# Nanobody substitutions against a CHC2-type zinc finger protein

The target is a zinc finger CHC2-type domain-containing protein from unclassified Candidatus Peregrinibacteria.

Target sequence: MRTDFARLRQIPILSVAEALGMPLVKLGGRNWAMKSPERPREASSLVLDMKTNTWRRWSGKTQNGVDHGSTIDLVIHIRECSLQQATEFLTSRFI

Starting nanobody (numbered sequentially, not by an antibody scheme): QVQLQESGGGLVQAGGSLRLSCAASGSSFSDYYMGWYRQAPGKQRELVAHSITEGHTGYADSVKGRFTISRDNAKNTVYLQMNSLKPEDTAVYYCNAIRNEIGGGYRRYWGQGTQVTVSS

In silico complex, binder last:
């Protein structure tokens, strides 16, 4: 069965972040951020962009080789998993 | 397509202050995440400060409490106020603009840089 990466990238990134269990705070406009683990009332450097359906971690910290990208890359980053595992996560929950 | 021009660099004594400016021309400025990077001789370019839409900002640990980034979308300009300067802040400072794109890609634009030299 062929994986449709374009379809997975179109899943709303806020929905993906919620499915990943990320604690979120709205920054206003098109942006949300993950809450800081150290200061839970503050935003971290991990920012979602709802206009482009993308994310970026501004600290430059990478997990499993990524610090920005699409929904798929967010799963890889947060769960520290393979591409195959990330697509399975998204498919099982949203497709 | 944005062009970036930095200004405000120079020679300053330790403990002093400088304000860098970055004027942007071209496409809609409000779509860009703006940042300041610096590169000291023999070192990799590093993020110093960034400004996300609606005033969300972040700083490298080495500059927190001393540097302040701000942006003025009406003037298409981003600033870096640098206080309590130290010799280790000596570097070329680069303005940077990022526009994320649908699909997870992005475009990144750099200015030509402005030299900051902090003497002891």
């Amino acid at each position: 069965m062929r994986t449709d990466f374009a379809r997975l990238r179109q899943i709303p990134i806020l929905s993906v972040a919620e499915a990943l269990g990320m604690p979120l705070v709205k920054l206003g406009g098109r942006n949300w951020a993950m809450k800081s683990p150290e200061r839970p009332r503050e935003a971290s450097s991990l920012v979602l962009d709802m206009k482009t359906n993308t994310w970026r971690r501004w600290s430059g910290k990478t997990q499993n080789g990524v610090d920005h990208g699409s929904t798929i890359d967010l799963v890889i980053h947060i769960r520290e998993c393979s591409l195959q595992q990330a697509t399975e996560f998204l498919t099982s929950r949203f497709i | 397509q944005v062009q970036l021009q930095e200004s405000g660099g120079g020679l300053v004594q330790a403990g002093g202050s400088l304000r860098l400016s970055c004027a942007a021309s071209g496409s809609s400025f409000s779509d860009y995440y703006m940042g300041w990077y610096r590169q000291a001789p023999g070192k990799q370019r590093e993020l110093v400060a960034h400004s996300i839409t609606e005033g969300h900002t972040g700083y490298a640990d080495s500059v927190k409490g001393r540097f302040t980034i701000s942006r003025d979308n009406a003037k298409n300009t981003v600033y870096l106020q640098m206080n309590s300067l130290k010799p280790e802040d000596t570097a070329v400072y680069y303005c940077n603009a990022i526009r994320n794109e649908i699909g997870g890609g992005y475009r990144r634009y750099w200015g030509q840089g402005t030299q900051v030299t902090v003497s002891s």

Nothing here is measured: all structures and binding effects are computational predictions.

## Mutant 1: S30G/G104F

In the starting design, the first baseline, CDR1 residue S30 grazes target R30, and G104 in CDR3 brushes target T54, H68, G69 and S70. Predicted binding of S30G/G104F is far worse. No reliable pose emerges. A phenyl ring may not fit where glycine sits, but the two substitutions cannot be separated.

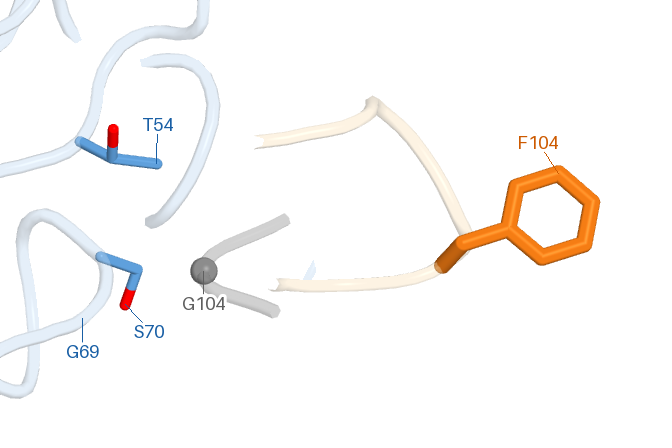
G104F overlaid on the baseline pose near target T54, G69 and S70, with the old side chain gray, the new one orange and target residues blue. These views use one predicted model apiece and draw its polar contacts as dashes; a bond that most other predictions lack is treated as absent in the text.

## Mutant 2: I98L

CDR3 residue I98 rests against target R56 and W58. The I98L binder is a comparable predicted hit to the baseline, which stays.

Leucine keeps both contacts, as suits an isomer of similar size and hydrophobicity. Elsewhere, binder I52 trades target W58 for N31, binder T53 hydrogen-bonds to N31, and binder D31 loses its backbone hydrogen bond to target R30.

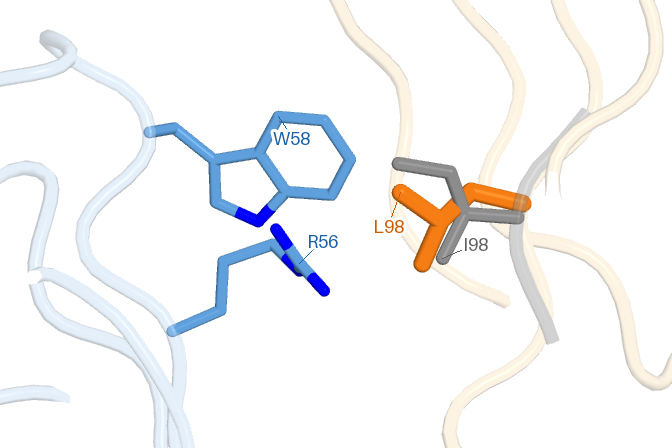
I98L beside target R56 and W58.

## Mutant 3: I52V/N100R

CDR2 residue I52 lies against target W58, while N100 in CDR3 touches target T52 and hydrogen-bonds to T54. With I52V/N100R installed, the binder is expected to be far inferior.

The model cannot place it with confidence. Valine removes hydrophobic surface, and arginine brings a long cation near target K51 and R56. Either could be responsible.

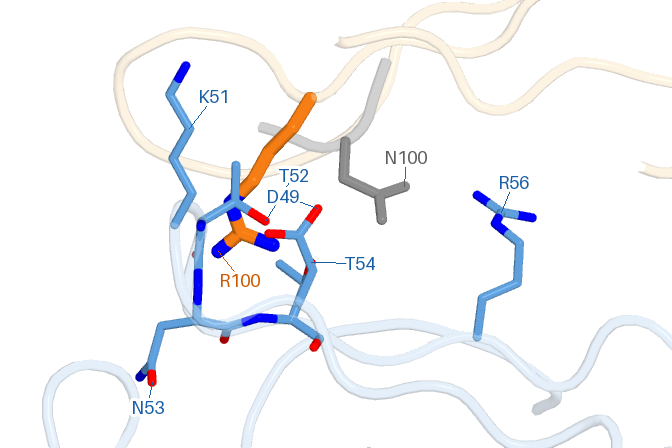
N100R overlaid on the baseline pose near target D49, K51, T52, N53, T54 and R56.

## Mutant 4: H50Y

H50 in CDR2 contacts target W58. The H50Y variant is predicted to bind far better and becomes the baseline.

Tyrosine keeps W58 and reaches target S45. Binder I52 adds target N31, binder N100 gains a hydrogen bond to target D49, and binder Y106 meets target R56. The larger ring probably fills the space beside the tryptophan more fully, helping neighboring loops settle.

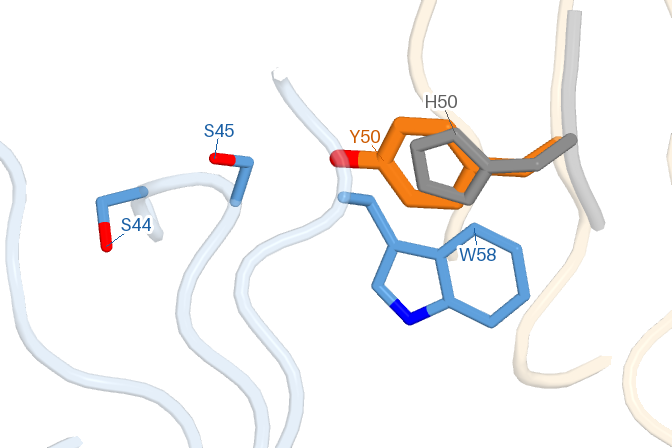
H50Y beside target S44, S45 and W58.

## Mutant 5: Y50F

Binder Y50 now sits against target S45 and W58. Applied to the baseline, Y50F disfavors predicted binding, so tyrosine stays.

Phenylalanine touches the same residues, and the contacts do not explain the loss. The hydroxyl may suit the polar surroundings of S45, although no hydrogen bond from it is seen.

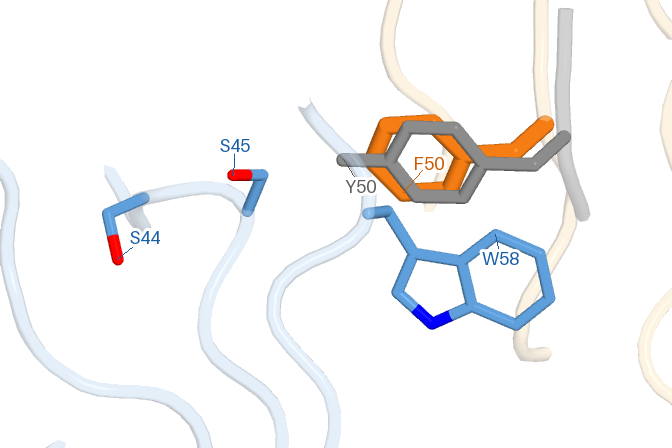
Y50F beside target S44, S45 and W58.

## Mutant 6: Y106L

CDR3 residue Y106 leans on target R56 and H68. The Y106L variant is modelled to associate less readily than the baseline.

Leucine retains only H68, and binder N100 loses its hydrogen bond to target D49 while pressing against T54. A flat aromatic ring plausibly serves the arginine and histidine better than a branched aliphatic chain.

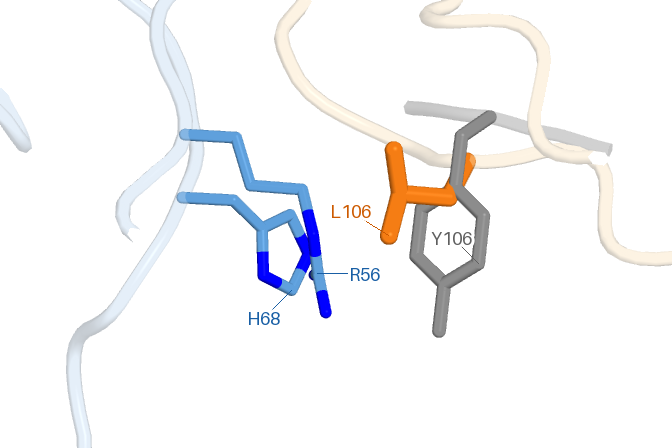
Y106L beside target R56 and H68.

## Mutant 7: G104I

Binder G104 skims target T54, H68, G69 and S70. Against the baseline, computed binding of G104I is far worse.

Isoleucine makes no lasting contact with the target, and binder Y106 leaves target R56. Together with mutant 1, this suggests that the loop needs glycine's small size or backbone freedom here.

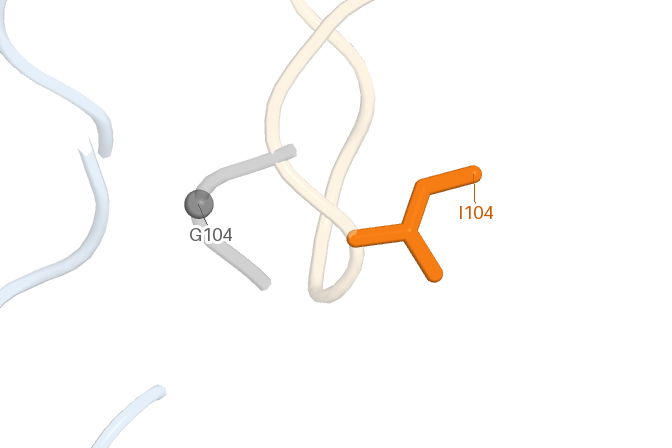
G104I with the baseline binder overlaid on the new pose, and no target residue close enough to draw.

## Mutant 8: I52F

Binder I52 nestles against target N31, V47 and W58. The I52F binder is a weaker predicted hit than the baseline.

Phenylalanine keeps V47 and W58 but exchanges N31 for L27, and a hydrogen bond from binder N100 moves from target T54 to R56. The ring may be too bulky for this site, nudging the interface out of position.

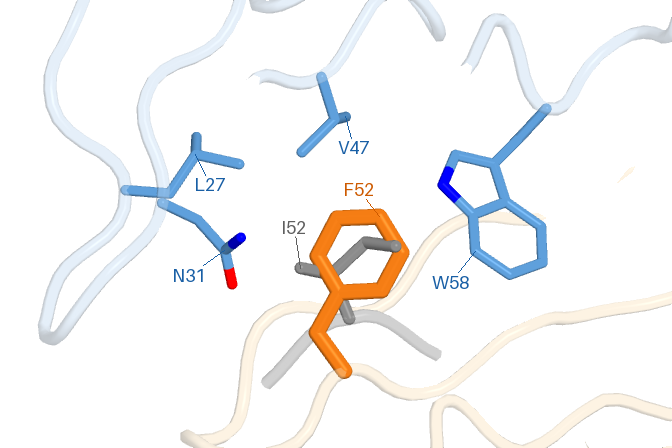
I52F among target L27, N31, V47 and W58.

## Mutant 9: Y50H/I98P

Binder Y50 contacts target S45 and W58, and binder I98 contacts target R56 and W58. With Y50H/I98P installed, the binder is expected to be far inferior.

No convincing pose is found. Restoring histidine undoes the gain of mutant 4, and proline may distort the strand leading into CDR3, though its own share is unknown.

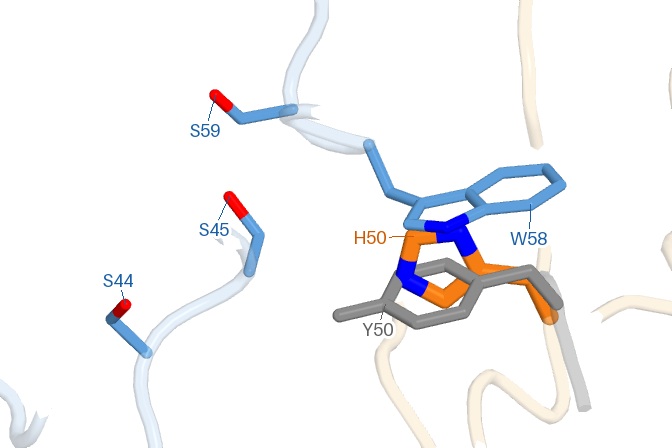
Y50H overlaid on the baseline pose near target S44, S45, W58 and S59.

## Mutant 10: I52L

Binder I52 again starts against target N31, V47 and W58. The I52L variant is predicted to bind better and is carried forward as the baseline.

Leucine touches the same residues, while binder Y106 loses target R56, so the contacts alone do not account for the gain. Moving the branch one carbon outward may give a closer fit against the hydrophobic V47 and W58.

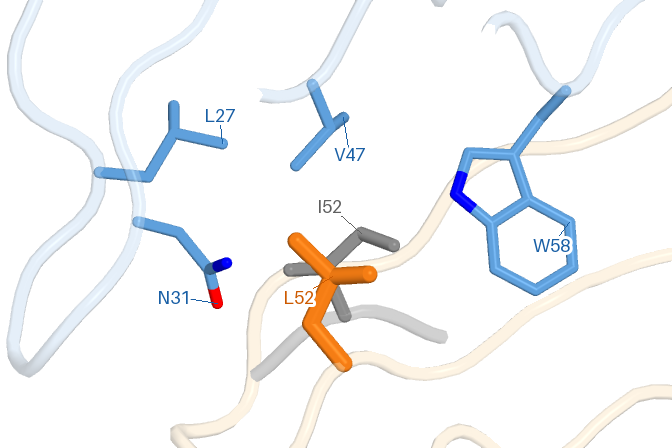
I52L among target L27, N31, V47 and W58.

## Mutant 11: L52P

Binder L52 now covers target N31, V47 and W58. L52P strongly disfavors predicted binding.

Proline only grazes N31 and V47 and misses W58. Binder Y50 picks up target S45, but binder N100 loses its hydrogen bond to target D49. The short ring probably leaves the hydrophobic site underfilled and may strain CDR2.

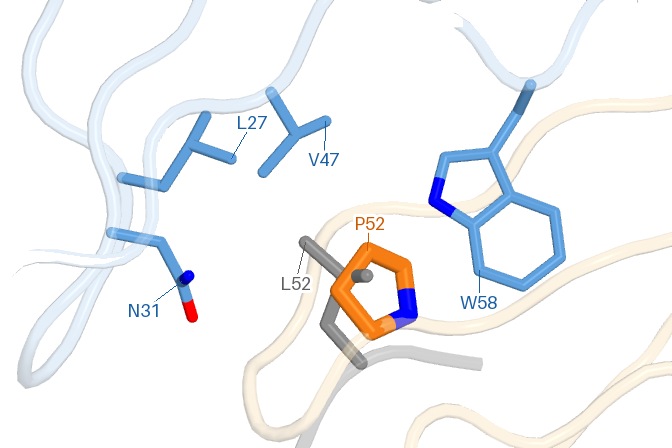
L52P near target L27, N31, V47 and W58.

## Mutant 12: N100Y

Binder N100 hydrogen-bonds to target D49 and T54 and touches T52. The N100Y variant is modelled to associate far less readily than the baseline.

Tyrosine spreads over target T52, T54, R56 and H68 and hydrogen-bonds to R56, giving up both original bonds. Broader contact is no guarantee of a better fit: as with arginine in mutant 3, a large side chain may crowd this position.

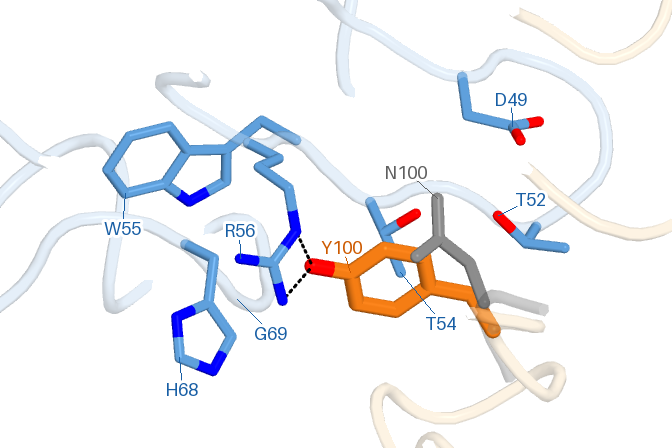
N100Y among target D49, T52, T54, W55, R56, H68 and G69.

## Mutant 13: I98A/Y106D

Binder I98 lies on target R56 and W58, and binder Y106 on target H68. Computed binding of I98A/Y106D is far worse than the baseline's.

Alanine hardly reaches either partner. Aspartate keeps H68 and forms a salt bridge with R56, and framework D61 and K64 pair with target R39 and E42. However, binder D31 loses its salt bridge to target R30, and binder N100 loses target D49 and T52. The new ion pairs apparently cannot offset these losses and the reduced packing, though neither substitution is isolated.

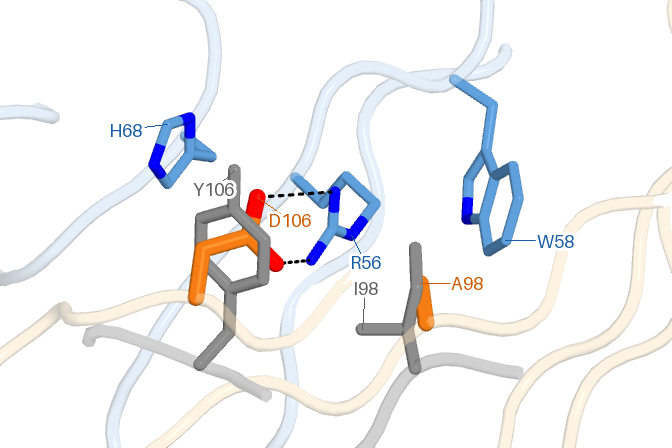
I98A/Y106D beside target R56, W58 and H68.

## Mutant 14: I98L/N100P

Binder I98 contacts target R56 and W58, while binder N100 touches target T52 and hydrogen-bonds to D49 and T54. The I98L/N100P binder is a stronger predicted hit, and both substitutions enter the baseline.

Leucine keeps only R56 and proline only T52, so the contacts do not explain the improvement. Compact, rigid proline may hold CDR3 in a suitable shape. I98L alone was neutral, but on an earlier baseline, so the credit stays with the pair.

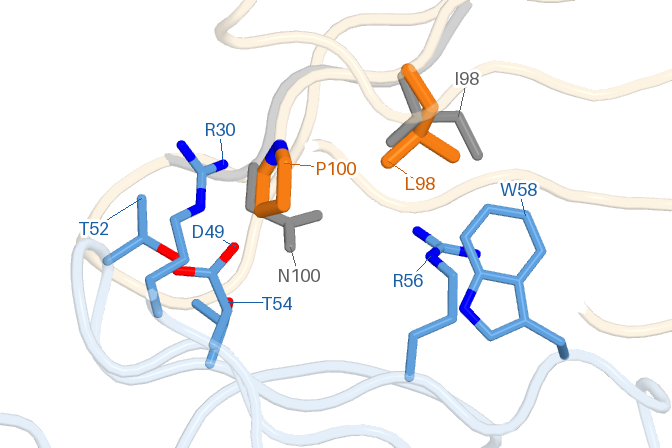
I98L/N100P near target R30, D49, T52, T54, R56 and W58.

## Mutant 15: Y50F/L52F

Binder Y50 rests on target W58, and binder L52 on target N31, V47 and W58. With Y50F/L52F installed, the binder is expected to be far inferior.

Both rings touch W58, and F52 again swaps N31 for L27. Binder Y33 no longer packs against target D49, and binder P100 leaves target T52. Each phenylalanine was unfavorable alone, and their costs plausibly add up.

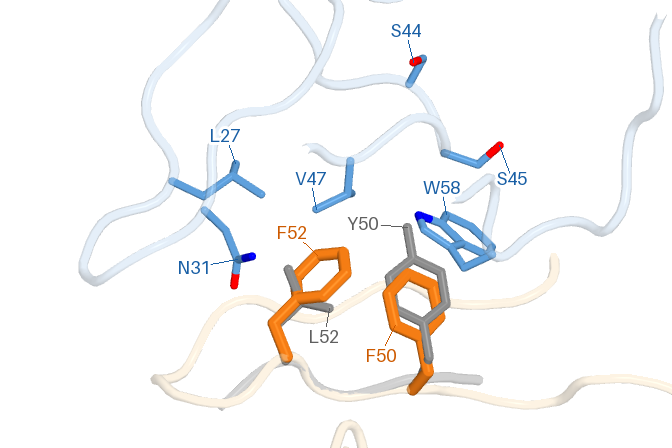
Y50F/L52F among target L27, N31, S44, S45, V47 and W58.

## Mutant 16: D31Q/Y50W

CDR1 residue D31 forms salt bridges with target R30 and K51 and a backbone hydrogen bond to R30. Binder Y50 contacts target W58. The D31Q/Y50W variant is predicted to bind worse than the baseline.

Neutral glutamine merely brushes R30. Tryptophan reaches target S45 and W58, while binder Y33 loses its packing against target D49. The missing charge is a plausible cause, but the larger ring could also contribute.

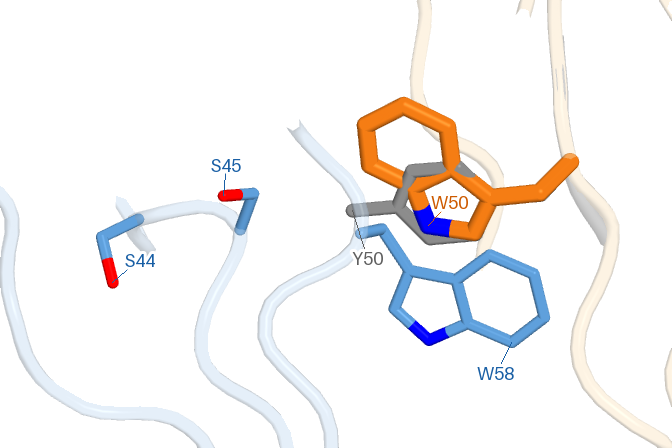
Y50W beside target S44, S45 and W58.

## Mutant 17: E101Q

CDR3 residue E101 has only glancing contact with target T52 and T54. E101Q is predicted to be binding-neutral, and the baseline stays.

Glutamine makes the same faint contacts. With no salt bridge to the target at stake, the charge here appears dispensable.

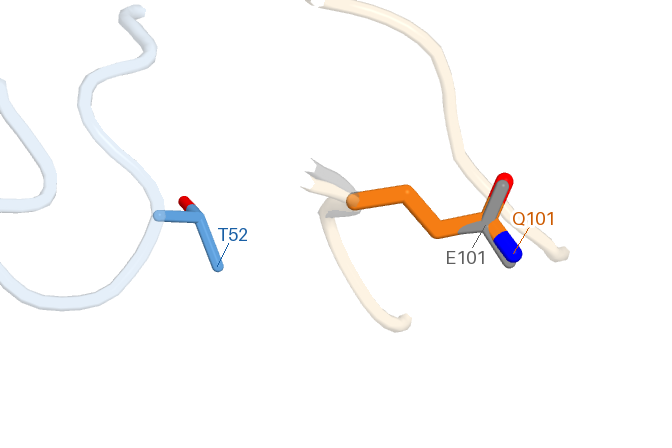
E101Q beside target T52.

## Final design

The best design is mutant 14, carrying H50Y/I52L/I98L/N100P. It has a confidently modelled interface and is predicted to bind far better than the starting nanobody.

Final sequence: QVQLQESGGGLVQAGGSLRLSCAASGSSFSDYYMGWYRQAPGKQRELVAYSLTEGHTGYADSVKGRFTISRDNAKNTVYLQMNSLKPEDTAVYYCNALRPEIGGGYRRYWGQGTQVTVSS

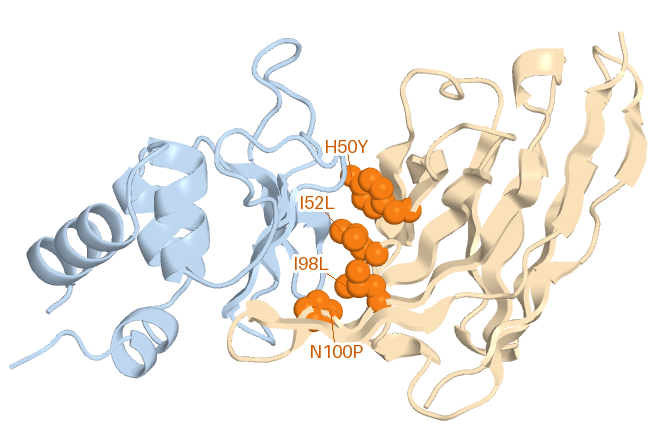
The final complex, with the target pale blue, the binder pale orange and side chains that differ from the start as orange spheres.

## What the predictions favor

The interface centers on target W58, surrounded by binder Y33, L47, Y50 and L52. At binder position 50 the predictions favor tyrosine over histidine or phenylalanine. At 52 they favor a medium aliphatic side chain against target N31, V47 and W58, with leucine ahead of isoleucine, and phenylalanine and proline disfavored.

In CDR1, binder D31 pairs with target R30 and K51, and binder Y33 hydrogen-bonds to target N31 and D49. Both look worth keeping, although D31 changed only in a double mutant and Y33 was never varied.

In CDR3, the predictions favor leucine or isoleucine at 98 against target R56, a compact residue at 100 against target T52 (proline, paired with L98, does best), glycine at 104, and tyrosine at 106 against target H68. Position 101 accepts glutamate or glutamine.

The changes to avoid are added bulk at binder positions 100 and 104, proline at 52 and, on the evidence of double mutants only, alanine or proline at 98. Extra contacts or salt bridges do not by themselves improve predicted binding to this target, and side-chain size and shape appear to matter more.